# Antibody substitutions against a ParE-like toxin domain

The target is a bacterial ParE-like toxin domain-containing protein: MRHFASPSYWECYERLPENIRNIANKNFKLLKTNPSLPSLHLKKVKRYYSVRIGMKYRALGIGIKEGILWFWIGTHSEYDKIISQIG

The starting antibody Fv, with VH and VL each numbered sequentially, is: VH: EVQLVESGGGLVQPGGSLRLSCVASGFTFSSHSMNWVRQAPGKGLEWLSYIYRSSSNKYYADSVKGRFTISRDNAKNSMYLQMNSLRAEDTAVYYCVRVRTIPINALILIVFESWGQGTLVTVSS VL: DIVMTQSPLSLPVTPGEPASISCRSSQSLLDLWVKTLDWYLQKPGQSPQLLIYLATIRASGVPDRFSGSGSGTDFTLKISRVEAEDVGVYYCMQSLLGMTFGQGTRLEIK

Predicted structure:
């Protein structure tokens, strides 16, 4: 399973606190080497994937031909809004 | 008025190096991600590199990864492209491009809103 | 990588007639009800300029004779009545996985 990050993901990432960016970097490395780690909480909802970034943040990805494309990272409350809108 | 002015293009031999500059004005440079895009003579557009506002985060097309380095100096309102190990296929007009972000339902999407006039790089043996 | 394929590559048009340019992506660009597909116009001797973004939204100053449509893998740019000033090369671009341009469509007055 390959993992990619879109320009949209990185634009979201740039608005995060530094400590959250550091956790995101660590978790992205773990996704590439050991995606089954329970601490990642990698889940599939329809064609979307989510992972935990610390206690209060999430990242979202979408399945593509080559693997998973991560297109968003943000707060848990923002995540809830996005997930409720995609149904 | 947004202005992006590229410079540093010229003639260089294969294997050589060249440094391109882009000077920005008319907007808060440090608040925008920036890109390099090139166009070979008579050919289409090719995206090369993306540098985010923090300058620590950068992304490259496979065609230039390892040879080209994007950088920025926010105090000078400038972006740079260091090009090493140049090849004939690197001959092109190089454009400086400003990103506009579009927030939609907590998502942040991007467009290439403003383009400079371009600077010509010719790699000839 | 996502490959963008435009057709036609050359489009001669009689002034006042409609024109249509197709852009296909190798993977779906539909992402949370938005479409990560943009159109650029490069007029002769000029830098590219944004024409349409998010598949359908006209950039500032773009005449309403230009319209974009499509979703998923198939996108279309239409010009309802071509004018002489519309001459140039039209590029589609995806921004979902990296950034990839189509090959370009050269619109010419015949």

None of these binders has been made or assayed, so every structure and binding effect here is a computed prediction.

1. What does L96F in VL CDR3 do to the starting design, the initial reference? It leaves predicted stability about the same and is not kept. Leucine rests against target L69, and phenylalanine also reaches target I62 and I64. The ring suits these nonpolar neighbors, but covering more of them brings no clear gain.

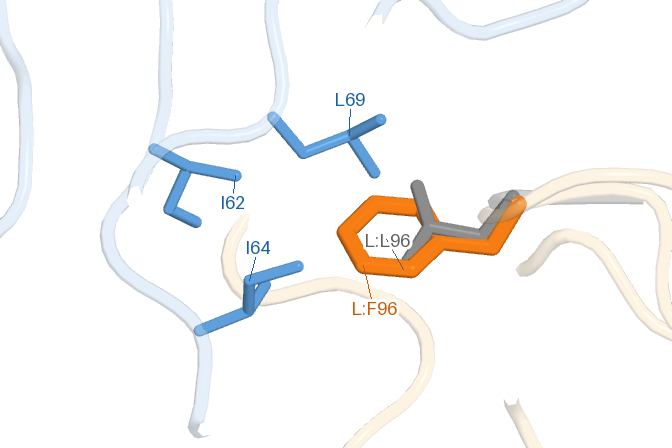
VL L96F beside target I62, I64 and L69, with the old side chain gray, the new one orange and target residues blue. Only one of the repeated predictions is pictured each time, with dashes for its possible hydrogen bonds; a bond that most other predictions lack is treated as absent in the text.

2. How does V99R in VH CDR3 affect the complex? It is predicted to destabilize it greatly and is dropped. Valine only grazes target E11. Arginine could in principle pair with that glutamate, but the candidate cannot be reliably placed on the target. A long, charged side chain may not fit here, though there are no contacts to confirm this.

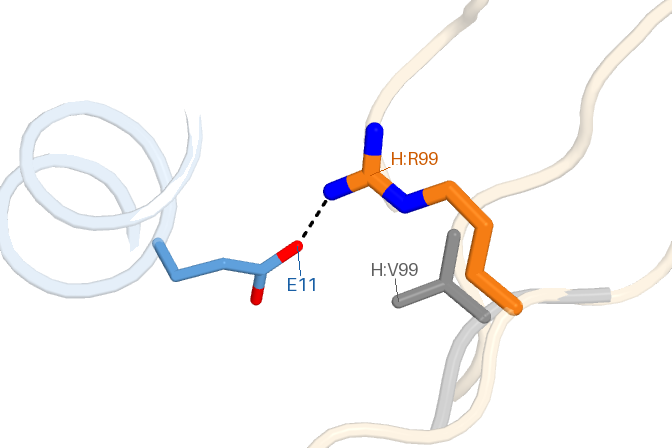
VH V99R near target E11.

3. What follows from Y50R in VH CDR2 with L107K and I108L in VH CDR3? The set is predicted to destabilize the complex, so the reference stands. VH R50 touches target P7 but lacks tyrosine's hydrogen bond to target E11, and VH R53 loses its salt bridge to E11. VH K107 leaves target F71 and W72 for S8, while VH L108 preserves isoleucine's contacts. Lost bonds to E11 and a charge beside aromatic rings are both plausible costs.

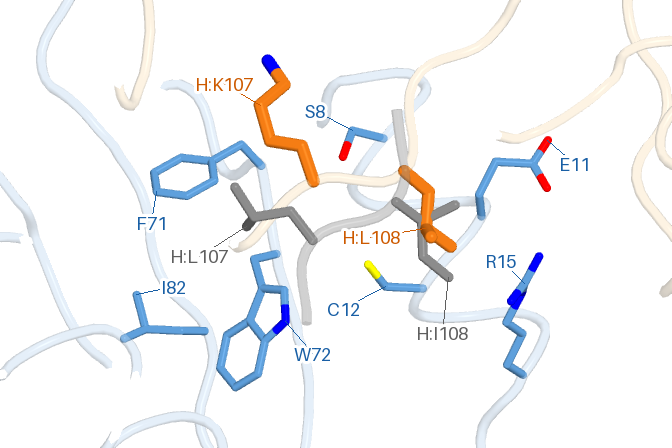
VH I108L and L107K among target S8, E11, C12, R15, F71 and W72.

4. What happens with L32W in VL CDR1? It is predicted to stabilize the complex, and this candidate becomes the reference. Leucine lies against target Y48 and F71, whereas tryptophan only brushes target R47 and Y48, so its own contacts do not explain the gain. Elsewhere, VH N105 gains a hydrogen bond to target Q85, VL L30 meets target I62, and VH R53 loses its salt bridge to target E11. The benefit may come from a wider adjustment of the interface.

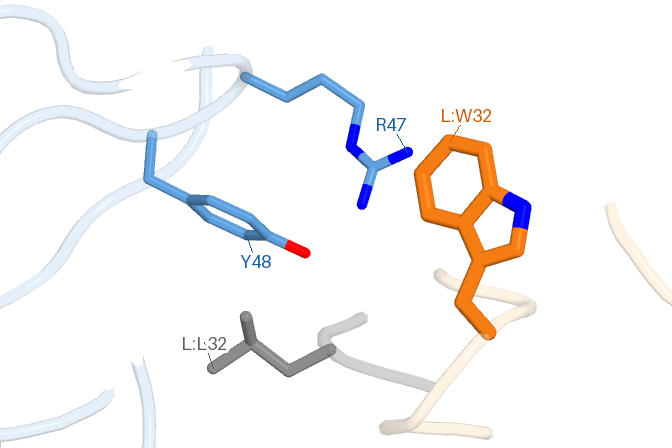
VL L32W near target R47 and Y48, with the old binder overlaid on the new pose.

5. How do N105R and A106G in VH CDR3 fare with D31V in VL CDR1? They are predicted to stabilize the complex greatly, and all three join VL W32 in the reference. VL D31 has no steady partner in the previous reference, but valine settles against target I62 and F71, a sensible nonpolar match. VH R105 retains the hydrogen bond to target Q85. VH G106 keeps the backbone bond to target W72 while shedding alanine's contacts with target E78 and I82. New hydrogen bonds link VH T101 to target R15 and VL W32 to the backbone of target R47. This candidate cannot apportion the credit.

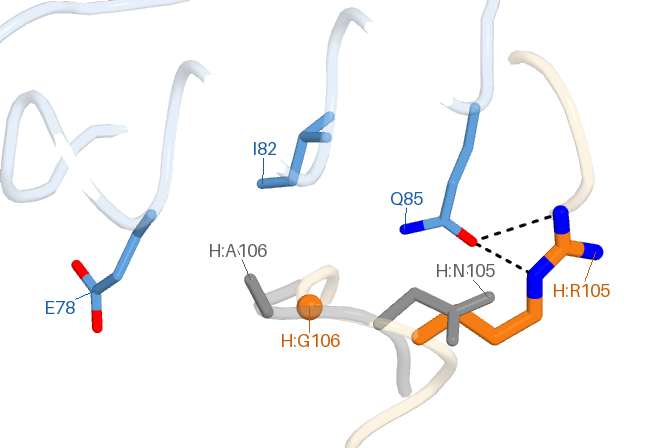
VH A106G and N105R beside target E78, I82 and Q85.

6. What if Y52W in VH CDR2 accompanies the reversions VH G106A and VL W32L? The combination is predicted to destabilize the complex and is set aside. VH W52 keeps tyrosine's contacts with target W10, E11 and E14, adding P7 and a hydrogen bond to E11. VH A106 touches target W72 and I82 but lacks glycine's backbone bond. In the reference, VL W32 spans target Y48, L60, G61, I62 and I86; leucine covers Y48, F71 and I86, and bonds to Y48 in place of R47. Either reversion could contribute, and VH W52 is not cleared by its extra contacts.

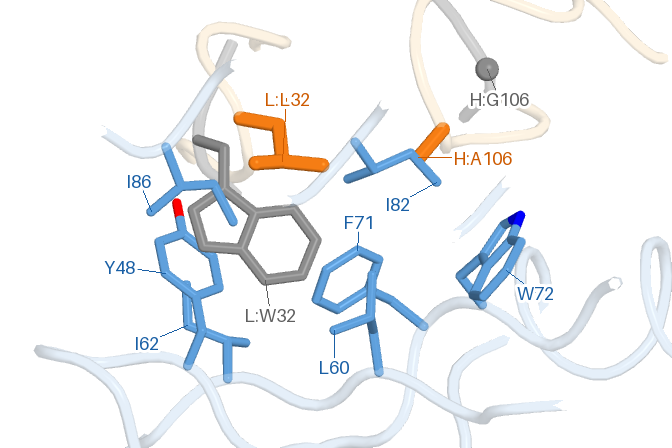
VL W32L and VH G106A among target Y48, L60, I62, F71, W72, I82 and I86.

7. What comes of VH R105G with Q27D and V31W in VL CDR1? A large destabilization is predicted, and the reference stays. VH G105 cannot supply arginine's side-chain bond to target Q85. VL D27 loses glutamine's hydrogen bonds to target K65 and E66, and may be repelled by the glutamate. VL W31 stays on target F71 but trades I62 for S8, while neighboring VL W32 loses target R47, G61 and I62. Adjacent tryptophans may crowd the loop.

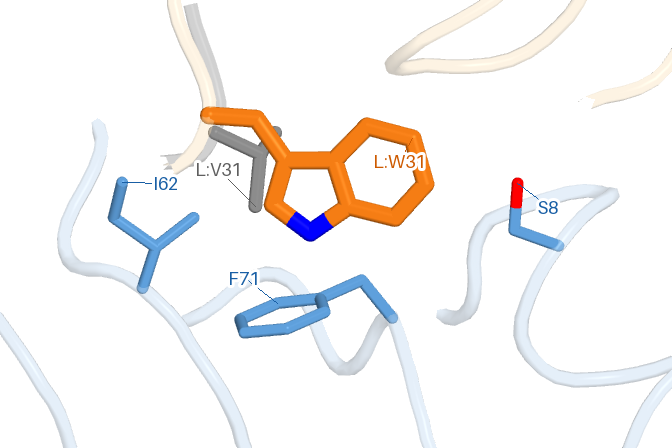
VL V31W with target S8, I62 and F71.

8. How does the complex respond to S54K in VH CDR2 plus VH G106M and L107W? These substitutions are predicted to destabilize it severely, and none is kept. VH K54 preserves the backbone bond to target E14. VH M106 lies against target F71, W72 and I82, formerly the partners of VH L107, without glycine's bond to W72. VH W107 meets target S8 and F71. The added bulk may force this loop into a poorer fit.

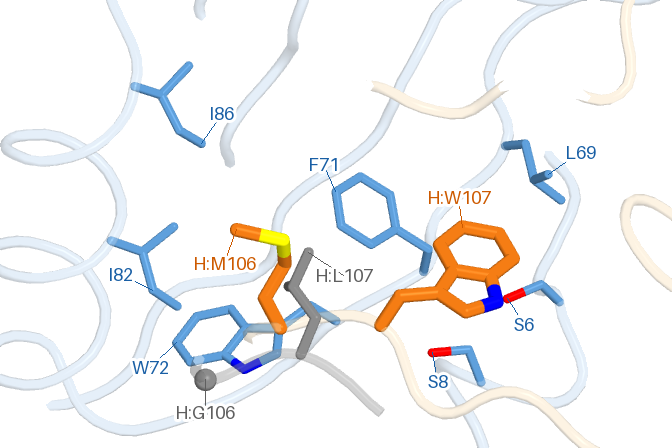
VH G106M and L107W near target S8, F71, W72 and I82.

9. What is the effect of I110N in VH CDR3, W33Y in VL CDR1 and S95I in VL CDR3? The predicted complex is much less stable, so the candidate is discarded. VH N110 exchanges target E11 for P7, which VL I95 also contacts more fully than serine does. VL W33 covers target I82, Q85 and I86, but tyrosine scarcely reaches Q85. Uncovering those helical isoleucines is a likely cost, although it is not isolated here.

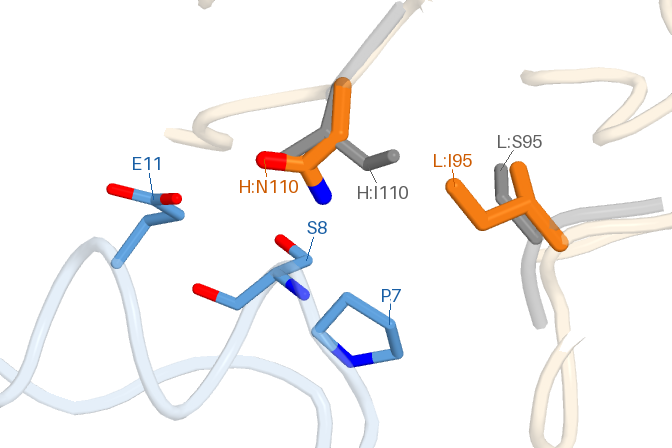
VH I110N and VL S95I beside target P7, S8 and E11.

10. Where does S33I in VH CDR1 lead when joined by VH S54T and L107H? It leads to a large predicted destabilization, leaving the reference unchanged. VH I33 lacks the hydroxyl that bonds to target E11, and VH Y50 loses its bond there too. VH T54 lets go of target E14. VH H107 abandons target F71, W72 and I82 for S8, and the bond from VH G106 to W72 disappears. Both the polar network and the nonpolar packing appear to suffer.

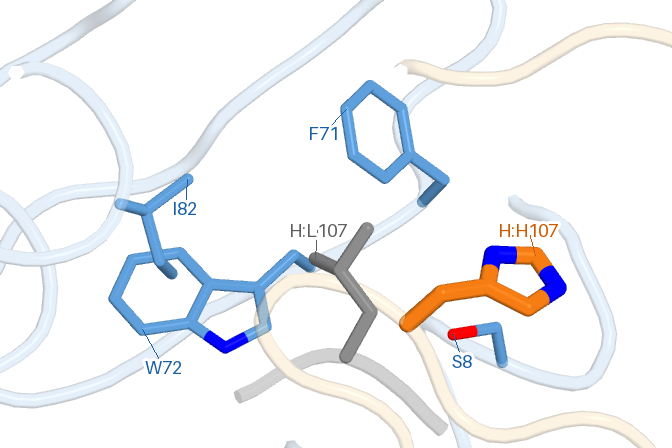
VH L107H with target S8, F71, W72 and I82.

11. Does L109F in VH CDR3 alter the picture? Predicted stability is essentially unchanged, and leucine stays. Either side chain only skims target S8. Other contacts shift, with VL W32 gaining target F71 and I82 and VH T101 losing its bond to target R15, but VH position 109 itself seems peripheral.

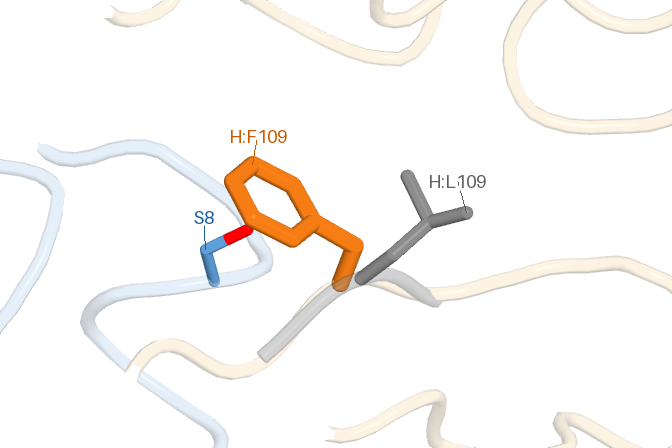
VH L109F near target S8.

12. What results from VL Q27Y and V31M with M99K in VL CDR3? The trio is predicted to destabilize the complex sharply and is rejected. VL Y27 retains target K65 but loses the bond to E66, and VL M31 keeps valine's partners, target I62 and F71. VL K99 gives up methionine's contact with target P7 and finds no steady replacement, while VL W33 slips off target I82 and I86. Proline's nonpolar ring offers nothing to a charge, which may be part of the cost.

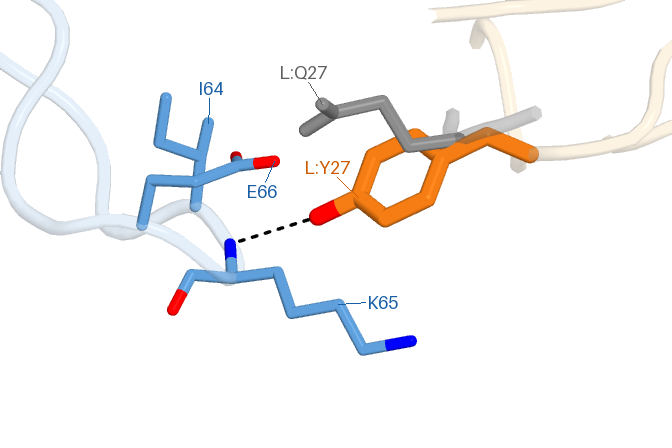
VL Q27Y beside target I64, K65 and E66.

13. What does VH G106A do on its own? It is predicted to destabilize the complex, so glycine remains. Alanine touches target I82 but loses the backbone bond to target W72. The bonds from VH T101 to target R15 and VH R105 to target Q85 also vanish. Alanine does bond to W72 in the starting design, so the preference seems to depend on context: in the present loop, even a methyl group may shift the backbone. This supports a share of the credit for glycine in candidate 5.

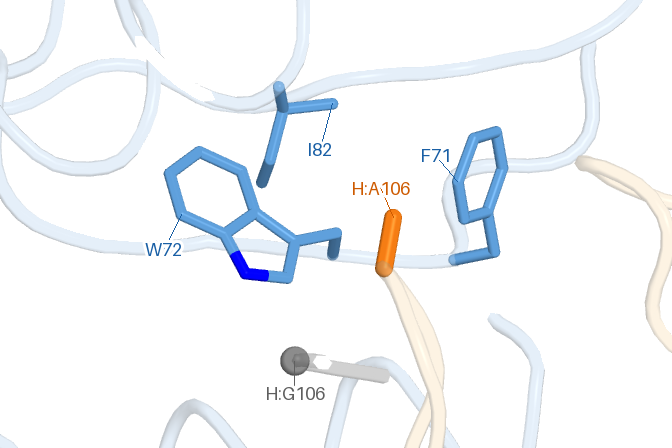
VH G106A near target F71, W72 and I82, with the old binder overlaid on the new pose.

14. How does VL S95F compare with the reference? The two are about level in predicted stability, and serine is retained. Serine lies at the fringe of target P7, and the much larger ring still only grazes target S6, P7 and S8. There appears to be room here, but little for a ring to grip.

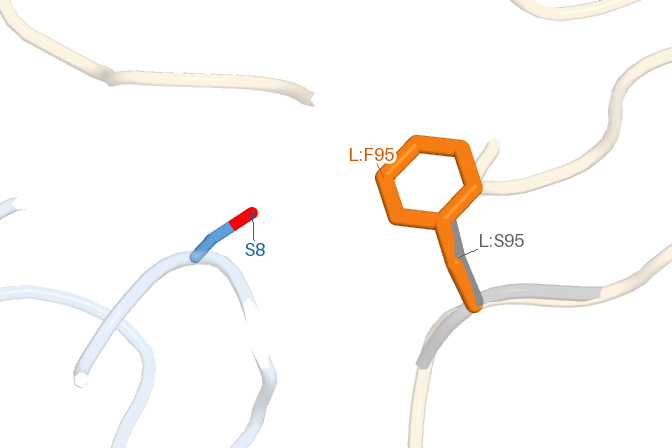
VL S95F near target S8.

15. What changes with VL W33M alone? The substitution is predicted to destabilize the complex and is not adopted. Methionine keeps target Q85 but loses I82 and I86. VH L107 also loses target I82, and VH R105 its bond to Q85. Together with tyrosine's poor reach in candidate 9, this suggests that the broad tryptophan ring suits this helix face and helps position its neighbors.

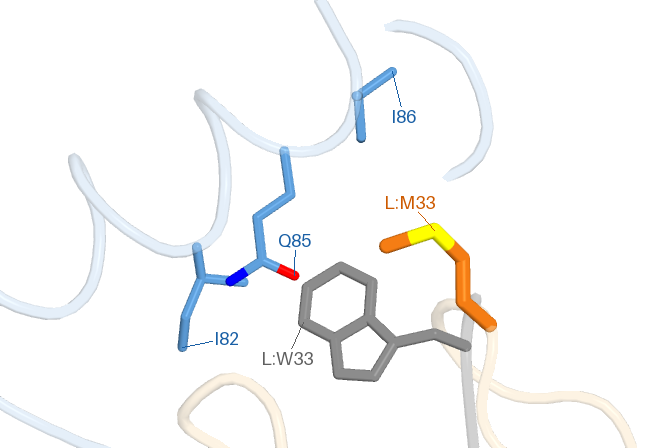
VL W33M beside target I82, Q85 and I86.

16. What difference does VL Q27L make? It makes little to predicted stability, and glutamine stays. The hydrogen bonds to target E66 and the backbone of K65 give way to nonpolar contact with target I64. Such loop bonds may be worth little where water competes, or the new packing may compensate. Their loss alone therefore seems unlikely to explain candidates 7 and 12.

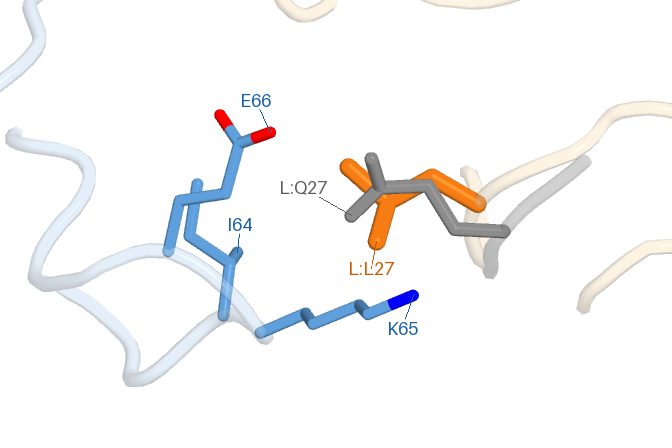
VL Q27L with target I64, K65 and E66.

17. How does N57T in VH CDR2 fare with VH I108V and VL W32M? The set is predicted to be roughly neutral, so the reference holds. VH T57 keeps the hydrogen bond to target E14 and adds contact with W10. VH V108 preserves the backbone bond to target S8 and the contact with C12. VL M32 loses target R47 and L60 through I62, but bonds through its backbone to Y48 and lies against Y48, F71, I82 and I86. Flexible methionine may offer alternative packing, though its companions could mask a cost.

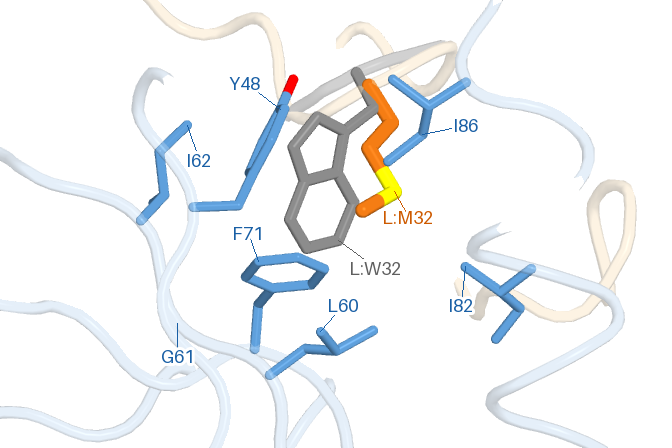
VL W32M among target Y48, L60, G61, I62, F71, I82 and I86.

The best design overall is candidate 5, which carries VH N105R and A106G with VL D31V and L32W. It is predicted to form a far more stable complex than the starting design: VH: EVQLVESGGGLVQPGGSLRLSCVASGFTFSSHSMNWVRQAPGKGLEWLSYIYRSSSNKYYADSVKGRFTISRDNAKNSMYLQMNSLRAEDTAVYYCVRVRTIPIRGLILIVFESWGQGTLVTVSS VL: DIVMTQSPLSLPVTPGEPASISCRSSQSLLVWWVKTLDWYLQKPGQSPQLLIYLATIRASGVPDRFSGSGSGTDFTLKISRVEAEDVGVYYCMQSLLGMTFGQGTRLEIK

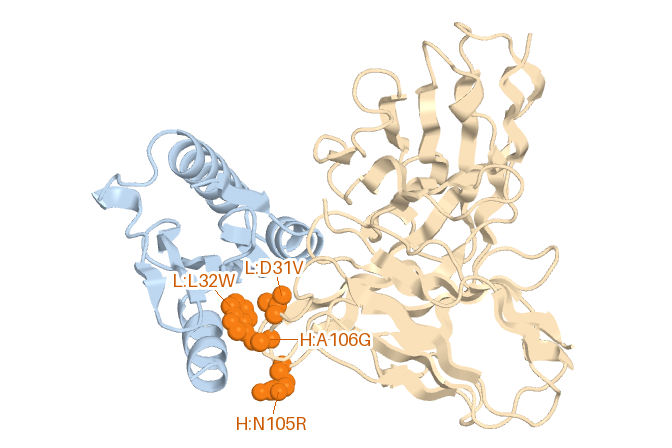
The final complex, with the target pale blue, the binder pale orange and side chains that differ from the start as orange spheres.

Against this target, the predictions favor nonpolar cover for the strand residues Y48, I62, F71 and W72 and the helical I82 and I86. Single substitutions support tryptophan over leucine at VL 32 and over methionine at VL 33, although methionine at VL 32 is tolerated in one combination. They also support glycine at VH 106, whose backbone bonds to target W72. Valine at VL 31, leucine at VH 107 and a hydrogen-bonding side chain such as arginine at VH 105 rest on evidence from combined substitutions.

At target E11, E14 and R15, the favored design uses neutral hydrogen-bonding residues: VH S33, Y50, S54, N57 and T101. Nearby, aliphatic VH 108 bonds through its backbone to target S8, and VL M99 covers target P7. VH 109 and VL 27, 95 and 96 each accept a nonpolar replacement without clear gain.

The predictions disfavor arginine at VH 99, added bulk at VH 106 and smaller side chains at VL 33. With less certainty, they also argue against tryptophan at VL 31 or VH 107, polar or charged residues at VH 107, lysine at VL 99, and removing the hydroxyls that meet target E11.